Engineer: The target is a formylmethanofuran dehydrogenase subunit E domain-containing protein from unclassified Theionarchaea, possibly just one domain of it: MNLPDSFIQQAKAFHGHLGPYLVLGLRMGLLAKNTLNGDPFTLKAEIHTQKTPPWSCILDGIQFSSGCTLGKGNIQVQEDNDIYGIFYKDSQTVKIEIKKEILDSIPHIPREELESYALQLATQKDKDLFDVIS

The starting design is a 78-residue minibinder: QPPPPTEAEARFLMHQTAKRLRAGNLEGETERKARRILAKYPSPEAAQEDVAERARRGVLTDEELELLAEIDQALHQS

In silico complex, binder last:
């Protein structure tokens, strides 16, 4: 599923830069919203991540694409070395985990290539980025 | 000893418990625990809501904690 360029640029403007965790967050939040047929007022999220950059940048992406935000109180964050989200709407739930091979690749990307790599992630298939348990 | 589940984790794992029980994909003591726990409620959705809320307060029973840990482990073995 491809993110529109304008959406990516709006997220970049909000977050301050375009990196791989921002894009993974954009993708995860959109997948959760589509999987659960959710909207910003019915969807809820608990996100597991380290609470420091770069990992915590996923939170900005998830908030931007899913509408689960600190301001509405429909997102919670748990400190965790693994990175995944549990999303729910009423009794329906989905767990979305970033594939280990994606996480293992990011530290090896040279800093000057991080934005182009993030754009690559924006065009990959969901099944190549995530394990989804619904 | 795994950490106790959060509200969201308990909600997810109870959803998975009910799904697996309906599909006939639980066996042995795990199946018996799931049936005992779910039998206390008028529906699987009611069980999910109550267990998730009690997980938030940190007051799940030992049987519930054991069940949810077993379901979580089964999901990671696939």
């Amino acid at each position: 599923m491809n993110l529109p360029d304008s959406f990516i640029q709006q997220a970049k403007a909000f977050h301050g830069h375009l990196g791989p965790y921002l894009v993974l967050g954009l993708r995860m939040g959109l997948l959760a919203k589509n999987t659960l047929n959710g909207d910003p007022f019915t969807l809820k999220a608990e996100i597991h991540t380290q609470k420091t950059p770069p990992w915590s940048c996923i939170l900005d992406g998830i908030q931007f694409s899913s509408g689960c935000t600190l301001g509405k109180g429909n997102i919670q964050v748990q400190e965790d070395n693994d990175i995944y989200g549990i999303f729910y709407k009423d009794s329906q739930t989905v767990k979305i985990e970033i594939k280990k091979e994606i996480l293992d690749s990011i530290p090896h990307i040279p800093r000057e290539e991080l934005e182009s790599y993030a754009l690559q992630l924006a065009t990959q298939k969901d099944k190549d980025l995530f394990d989804v348990i619904s | 000893q795994p950490p106790p589940p959060t509200e969201a984790e308990a909600r997810f794992l109870m959803h998975q418990t009910a799904k697996r029980l309906r599909a006939g994909n639980l066996e042995g003591e795990t199946e018996r625990k799931a049936r005992r726990i779910l039998a206390k409620y008028p529906s699987p959705e009611a069980a999910q809501e109550d267990v998730a809320e009690r997980a938030r307060r940190g007051v799940l029973t030992d049987e519930e904690l054991e069940l949810l840990a077993e379901i979580d482990q089964a999901l990671h073995q696939s």

How does it sit?

Analyst: Its first helix lies across the target's strands. Binder Ala8 meets target Glu46 and Ile86, Arg11 meets target Tyr88 and Thr93, and Phe12 rests on target Lys95 and Ile133. Thr6 hydrogen-bonds to target Glu46, Gln16 and Lys19 to the backbone of target Ser134, and the third helix touches target Ser91. All structures and outcomes here are computed, not measured, and real binding may differ.

Engineer: Where does Phe12Glu + Gln16Met stand against the start?

Analyst: Far behind in the predictions, with no reliable placement on the target. A charge replaces the ring against target Ile133, and methionine cannot reproduce glutamine's hydrogen bond. Either could be responsible.

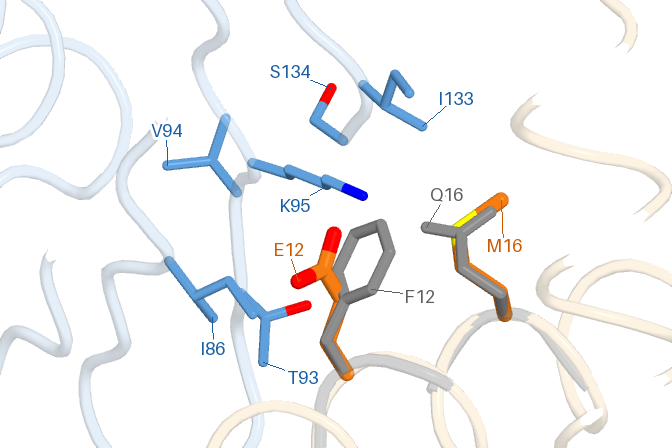
Phe12Glu + Gln16Met overlaid on the earlier pose near target Lys95, Ile133 and Ser134, with old side chains gray, new ones orange and target residues blue. Throughout, dashed lines are the polar contacts of just the one model drawn; a bond that most other predictions lack is treated as absent in the text.

Engineer: Is Ala8Met + His76Arg bad news for binding?

Analyst: No, it's predicted good news, and becomes the incumbent. Met8 keeps alanine's contacts and extends to target Lys44, Ala45 and Tyr88, while binder Phe12 gains target Ile86 and His15 gains target Gln92. Arg76, in the fourth helix, sits near the like-charged target Lys95, which histidine only grazed. Methionine's wider packing seems the likelier benefit, though neither change is tested alone.

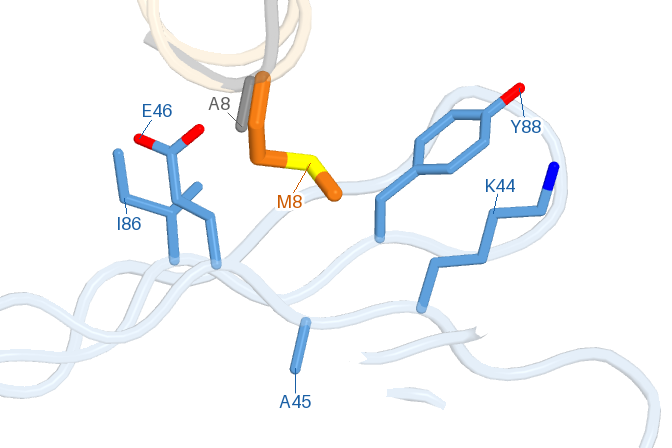
Ala8Met beside target Lys44, Ala45, Glu46, Ile86 and Tyr88.

Engineer: Is Arg11Leu favourable?

Analyst: Yes, it's modelled as favourable and is carried forward. Leucine gives up a hydrogen bond to target Tyr88 but still lies against it, so nonpolar contact with the ring may matter more. Binder Met8 also reaches target Phe87, and Arg76's close approach to target Lys95 disappears.

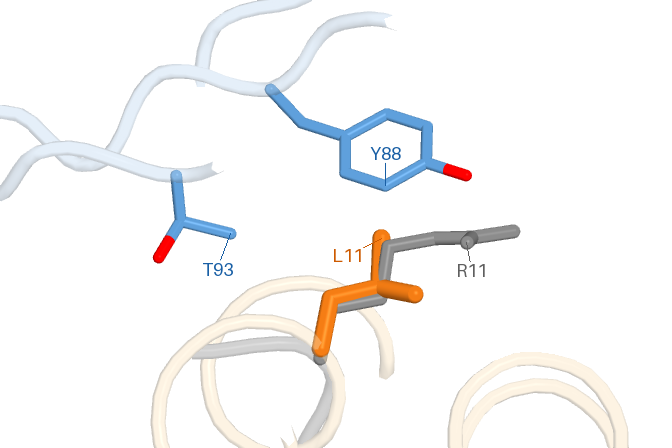
Arg11Leu beside target Tyr88 and Thr93.

Engineer: What should Glu9Lys + Asp62Pro do to binding strength?

Analyst: Probably weaken it greatly. Lys9 replaces an acid near target Glu46, hydrogen-bonds to target Tyr84 and touches Ile86, but binder His15 loses its hold on target Thr93. Position 62 has no lasting target contact either way; proline might disturb the fourth helix.

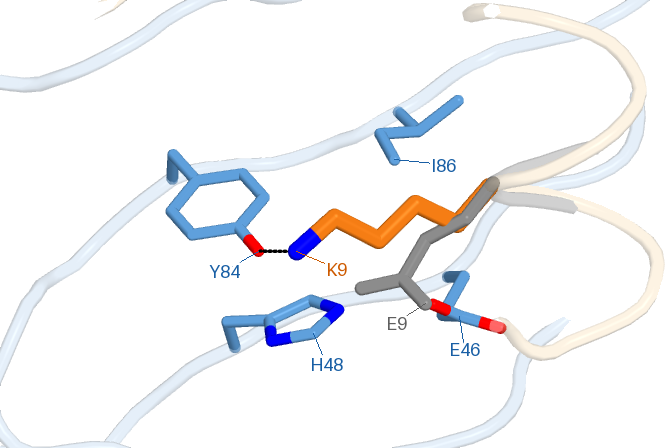
Glu9Lys near target Glu46, Tyr84 and Ile86.

Engineer: Where does Phe12Lys + Glu45Asn stand against the incumbent?

Analyst: Far behind, with no dependable pose predicted. Phe12 has been covering target Ile86, Thr93, Lys95 and Ile133, and lysine plausibly suits that largely nonpolar, partly positive patch poorly. Binder Glu45, which touched target Ser91, changes too, so the cause isn't isolated.

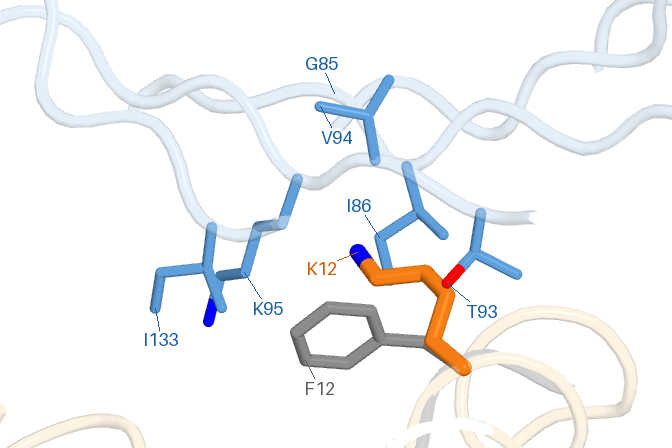
Phe12Lys overlaid on the earlier pose near target Ile86, Thr93, Lys95 and Ile133.

Engineer: Is Glu9Lys alone bad news?

Analyst: Yes, it's expected to be, though less so than with Pro62. Lys9 removes the like-charge pairing with target Glu46 and touches Ile86. Binder Leu75 gains target Ile133, and Arg76 forms a salt bridge with target Asp82. These apparent gains don't explain the decline.

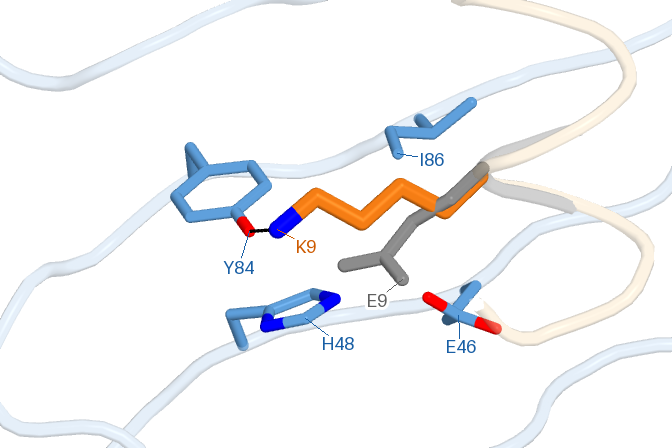
Glu9Lys near target Glu46, His48, Tyr84 and Ile86.

Engineer: Is Thr6Arg + Phe12Asp favourable?

Analyst: No, it's predicted to be strongly unfavourable, and the pose becomes uncertain. The pair removes both the loop threonine that hydrogen-bonded to target Glu46 and the ring at 12. Offering opposite charges to target Glu46 and Lys95 apparently doesn't compensate.

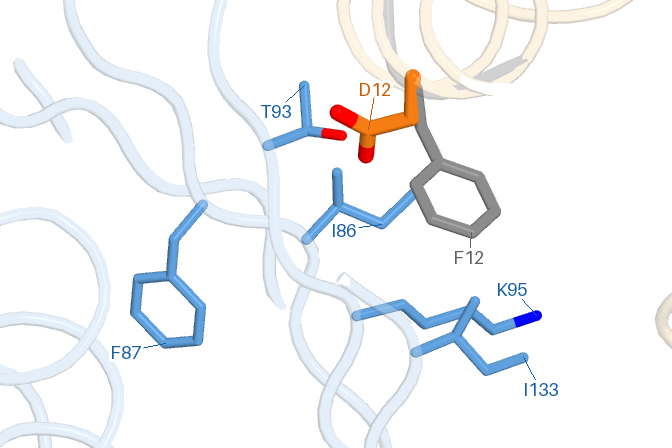
Phe12Asp overlaid on the earlier pose near target Ile86, Lys95 and Ile133.

Engineer: What would you expect from Phe12Gly + His15Trp?

Analyst: Probably much weaker binding, with no settled pose. Glycine leaves nothing to cover target Ile86 and Ile133 and may loosen the helix. Bulky tryptophan may also fit poorly where histidine hydrogen-bonded to target Gln92 and Thr93.

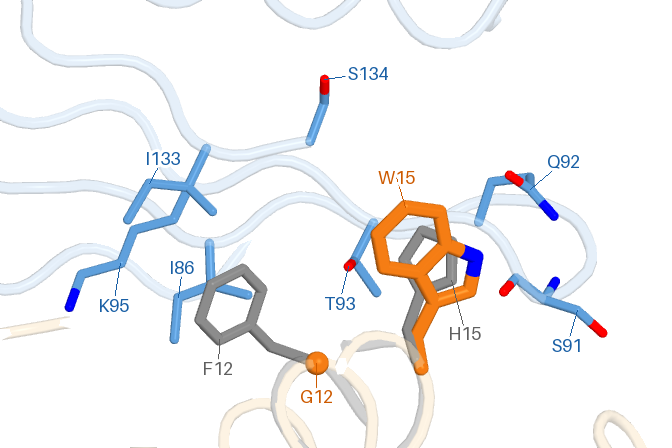
Phe12Gly + His15Trp overlaid on the earlier pose near target Ile86, Gln92, Thr93 and Ile133.

Engineer: Where does Leu11Pro + Phe12Leu stand?

Analyst: Far behind the incumbent in the model, without a trustworthy pose. Leucine keeps position 12 nonpolar but is smaller, while proline replaces the side chain against target Tyr88 and could kink the main binding helix. Leucine at 12 therefore can't be judged separately.

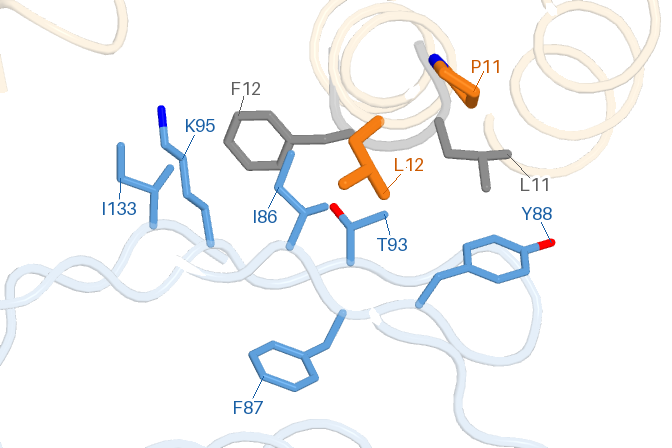
Leu11Pro + Phe12Leu overlaid on the earlier pose near target Ile86, Tyr88 and Ile133.

Engineer: Is His15Gln bad news?

Analyst: Yes, predicted binding falls. Glutamine keeps the packing on target Gln92 and Thr93 and the hydrogen bonds to Thr93, but loses the one to Gln92. Binder Gln48 also stops resting on target Ser91. Histidine's ring may hold this edge of the interface better.

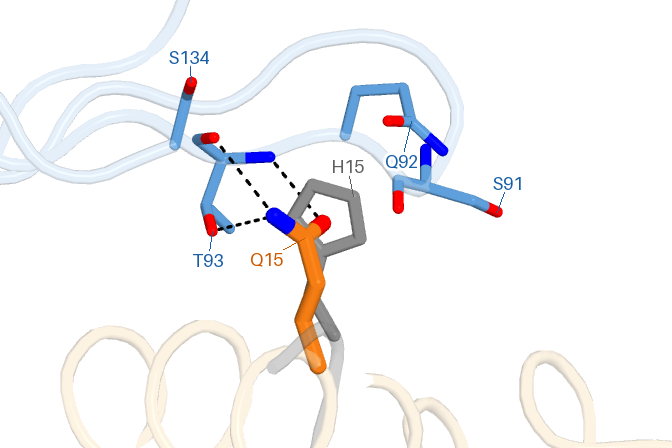
His15Gln beside target Ser91, Gln92 and Thr93.

Engineer: Is Leu11Thr + Gln16Asp favourable?

Analyst: No, it's computed to be very unfavourable, with no convincing pose. Threonine offers target Tyr88 less nonpolar surface, and aspartate adds charge where glutamine only brushed target Thr93, Ile133 and Ser134. Both also tend to suit helices less well, and their effects can't be separated.

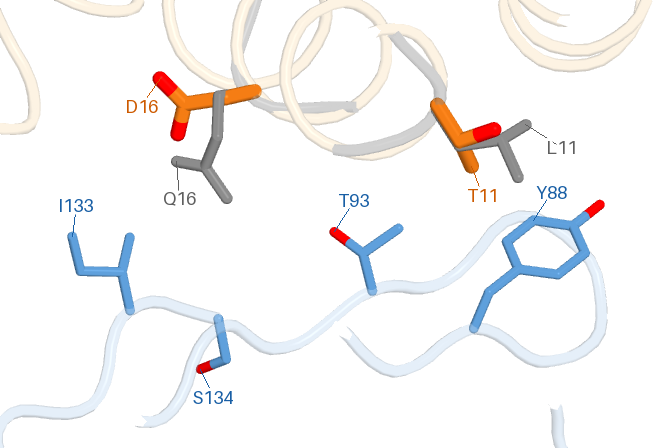
Leu11Thr + Gln16Asp overlaid on the earlier pose near target Tyr88, Ile133 and Ser134.

Engineer: What should Asn25Glu do to binding?

Analyst: Probably weaken it sharply, although neither residue holds contact with the target from this binder loop. Binder His15 loses its packing and hydrogen bonds with target Thr93, and Arg76 again approaches target Lys95. The effect looks indirect, perhaps through the loop's shape.

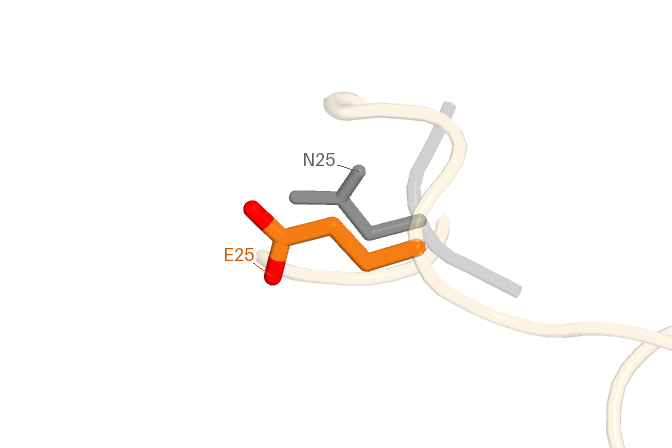
Asn25Glu, with no target residue close enough to draw.

Engineer: Where does His15Gly + Glu45Arg stand?

Analyst: Behind the incumbent, by prediction. Gly15 gives up histidine's contacts with target Gln92 and Thr93. Arg45 keeps touching target Ser91 and adds a hydrogen bond to it, which seemingly fails to cover the loss.

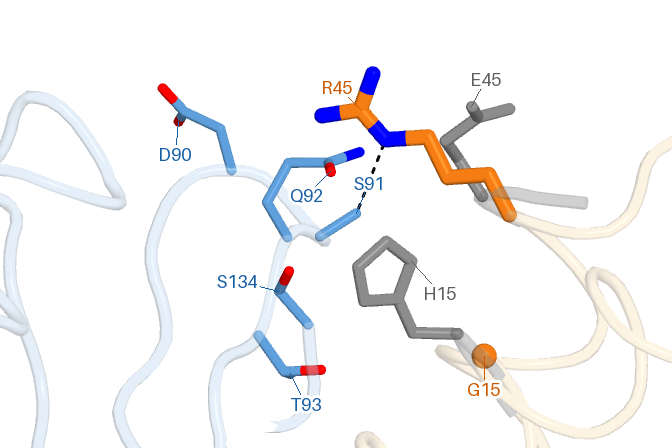
His15Gly + Glu45Arg near target Ser91, Gln92 and Thr93.

Engineer: Is Glu9Lys + Glu29Gly bad news?

Analyst: No, it's predicted good news, and both changes join the incumbent. Lys9 again relieves the like-charge pairing with target Glu46 and touches Ile86, and binder Leu75 gains target Ile133. Since Glu9Lys alone fell behind, Gly29 appears to make the difference in this combination. It sits in the second helix with no persistent target contact, before or after, so the contacts don't say why.

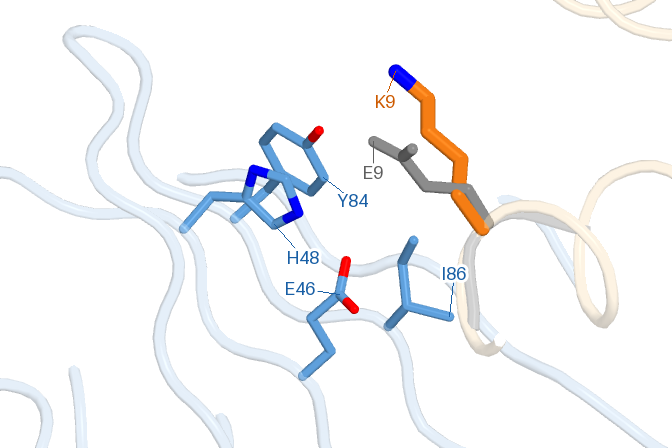
Glu9Lys near target Glu46, Tyr84 and Ile86.

Engineer: Is Leu11Val favourable?

Analyst: No, it's modelled as strongly unfavourable. Valine still touches target Tyr88 and adds Thr93, but binder His15 loses its packing on target Gln92 and its hydrogen bonds to Thr93. The shorter, beta-branched side chain may seat the helix differently.

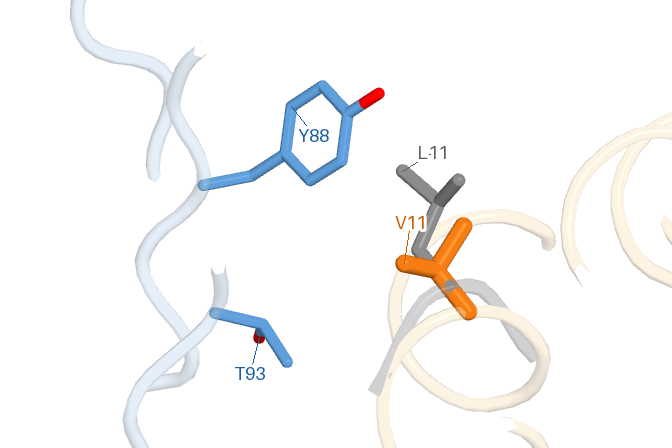
Leu11Val beside target Tyr88 and Thr93.

Engineer: What would you expect from Asn25Glu + Glu53Ala?

Analyst: Probably weaker binding. Neither the loop position nor position 53 in the third helix keeps contact with the target, before or after, so contacts offer no explanation. The drop is smaller than for Asn25Glu alone, but the incumbent has changed, so Ala53 can't be credited.

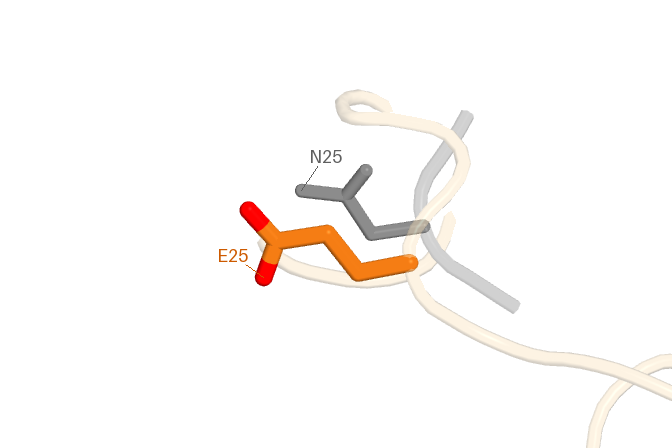
Asn25Glu, with no target residue near enough to show.

Engineer: Which design is best overall?

Analyst: The one carrying Ala8Met + Glu9Lys + Arg11Leu + Glu29Gly + His76Arg, which is predicted to be far better than the start and has a confidently modelled interface: QPPPPTEMKALFLMHQTAKRLRAGNLEGGTERKARRILAKYPSPEAAQEDVAERARRGVLTDEELELLAEIDQALRQS

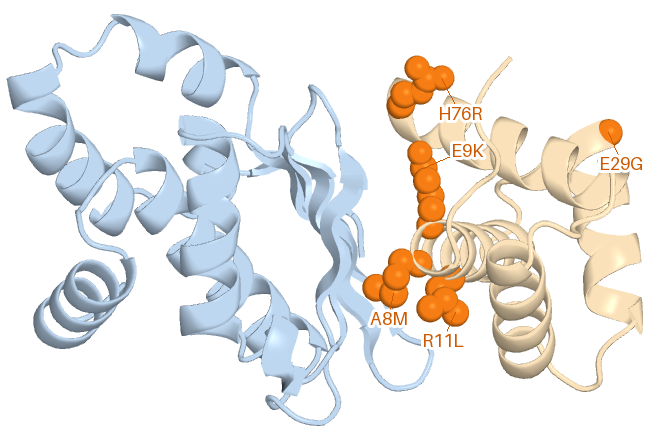
The final complex, with the target pale blue, the binder pale orange and side chains that differ from the start as orange spheres.

Engineer: What does this target want from a binder?

Analyst: The predictions favour a helix laid across its strands, with a long nonpolar side chain like methionine at binder position 8, reaching target Lys44 through Glu46 and Ile86 through Tyr88. They favour leucine at 11 against target Tyr88, and phenylalanine at 12 over target Ile86, Thr93, Lys95 and Ile133. Every variant lacking that ring loses its pose, though each carries a second change. At 15 they favour histidine, hydrogen-bonding to target Thr93.

Around this core, the best design keeps binder Thr6 on target Glu46, Gln16 and Leu75 on target Ile133, Lys19 on target Ser134, and Glu45 and Gln48 on target Ser91. Lysine at 9 is favoured only alongside Gly29.

The predictions argue against charged or tiny residues at 12, short branched ones at 11, prolines within helices and glutamate at 25. They also warn against trusting added contacts alone, since several variants gain some and still fall behind, often as binder His15 loses its grip on target Thr93.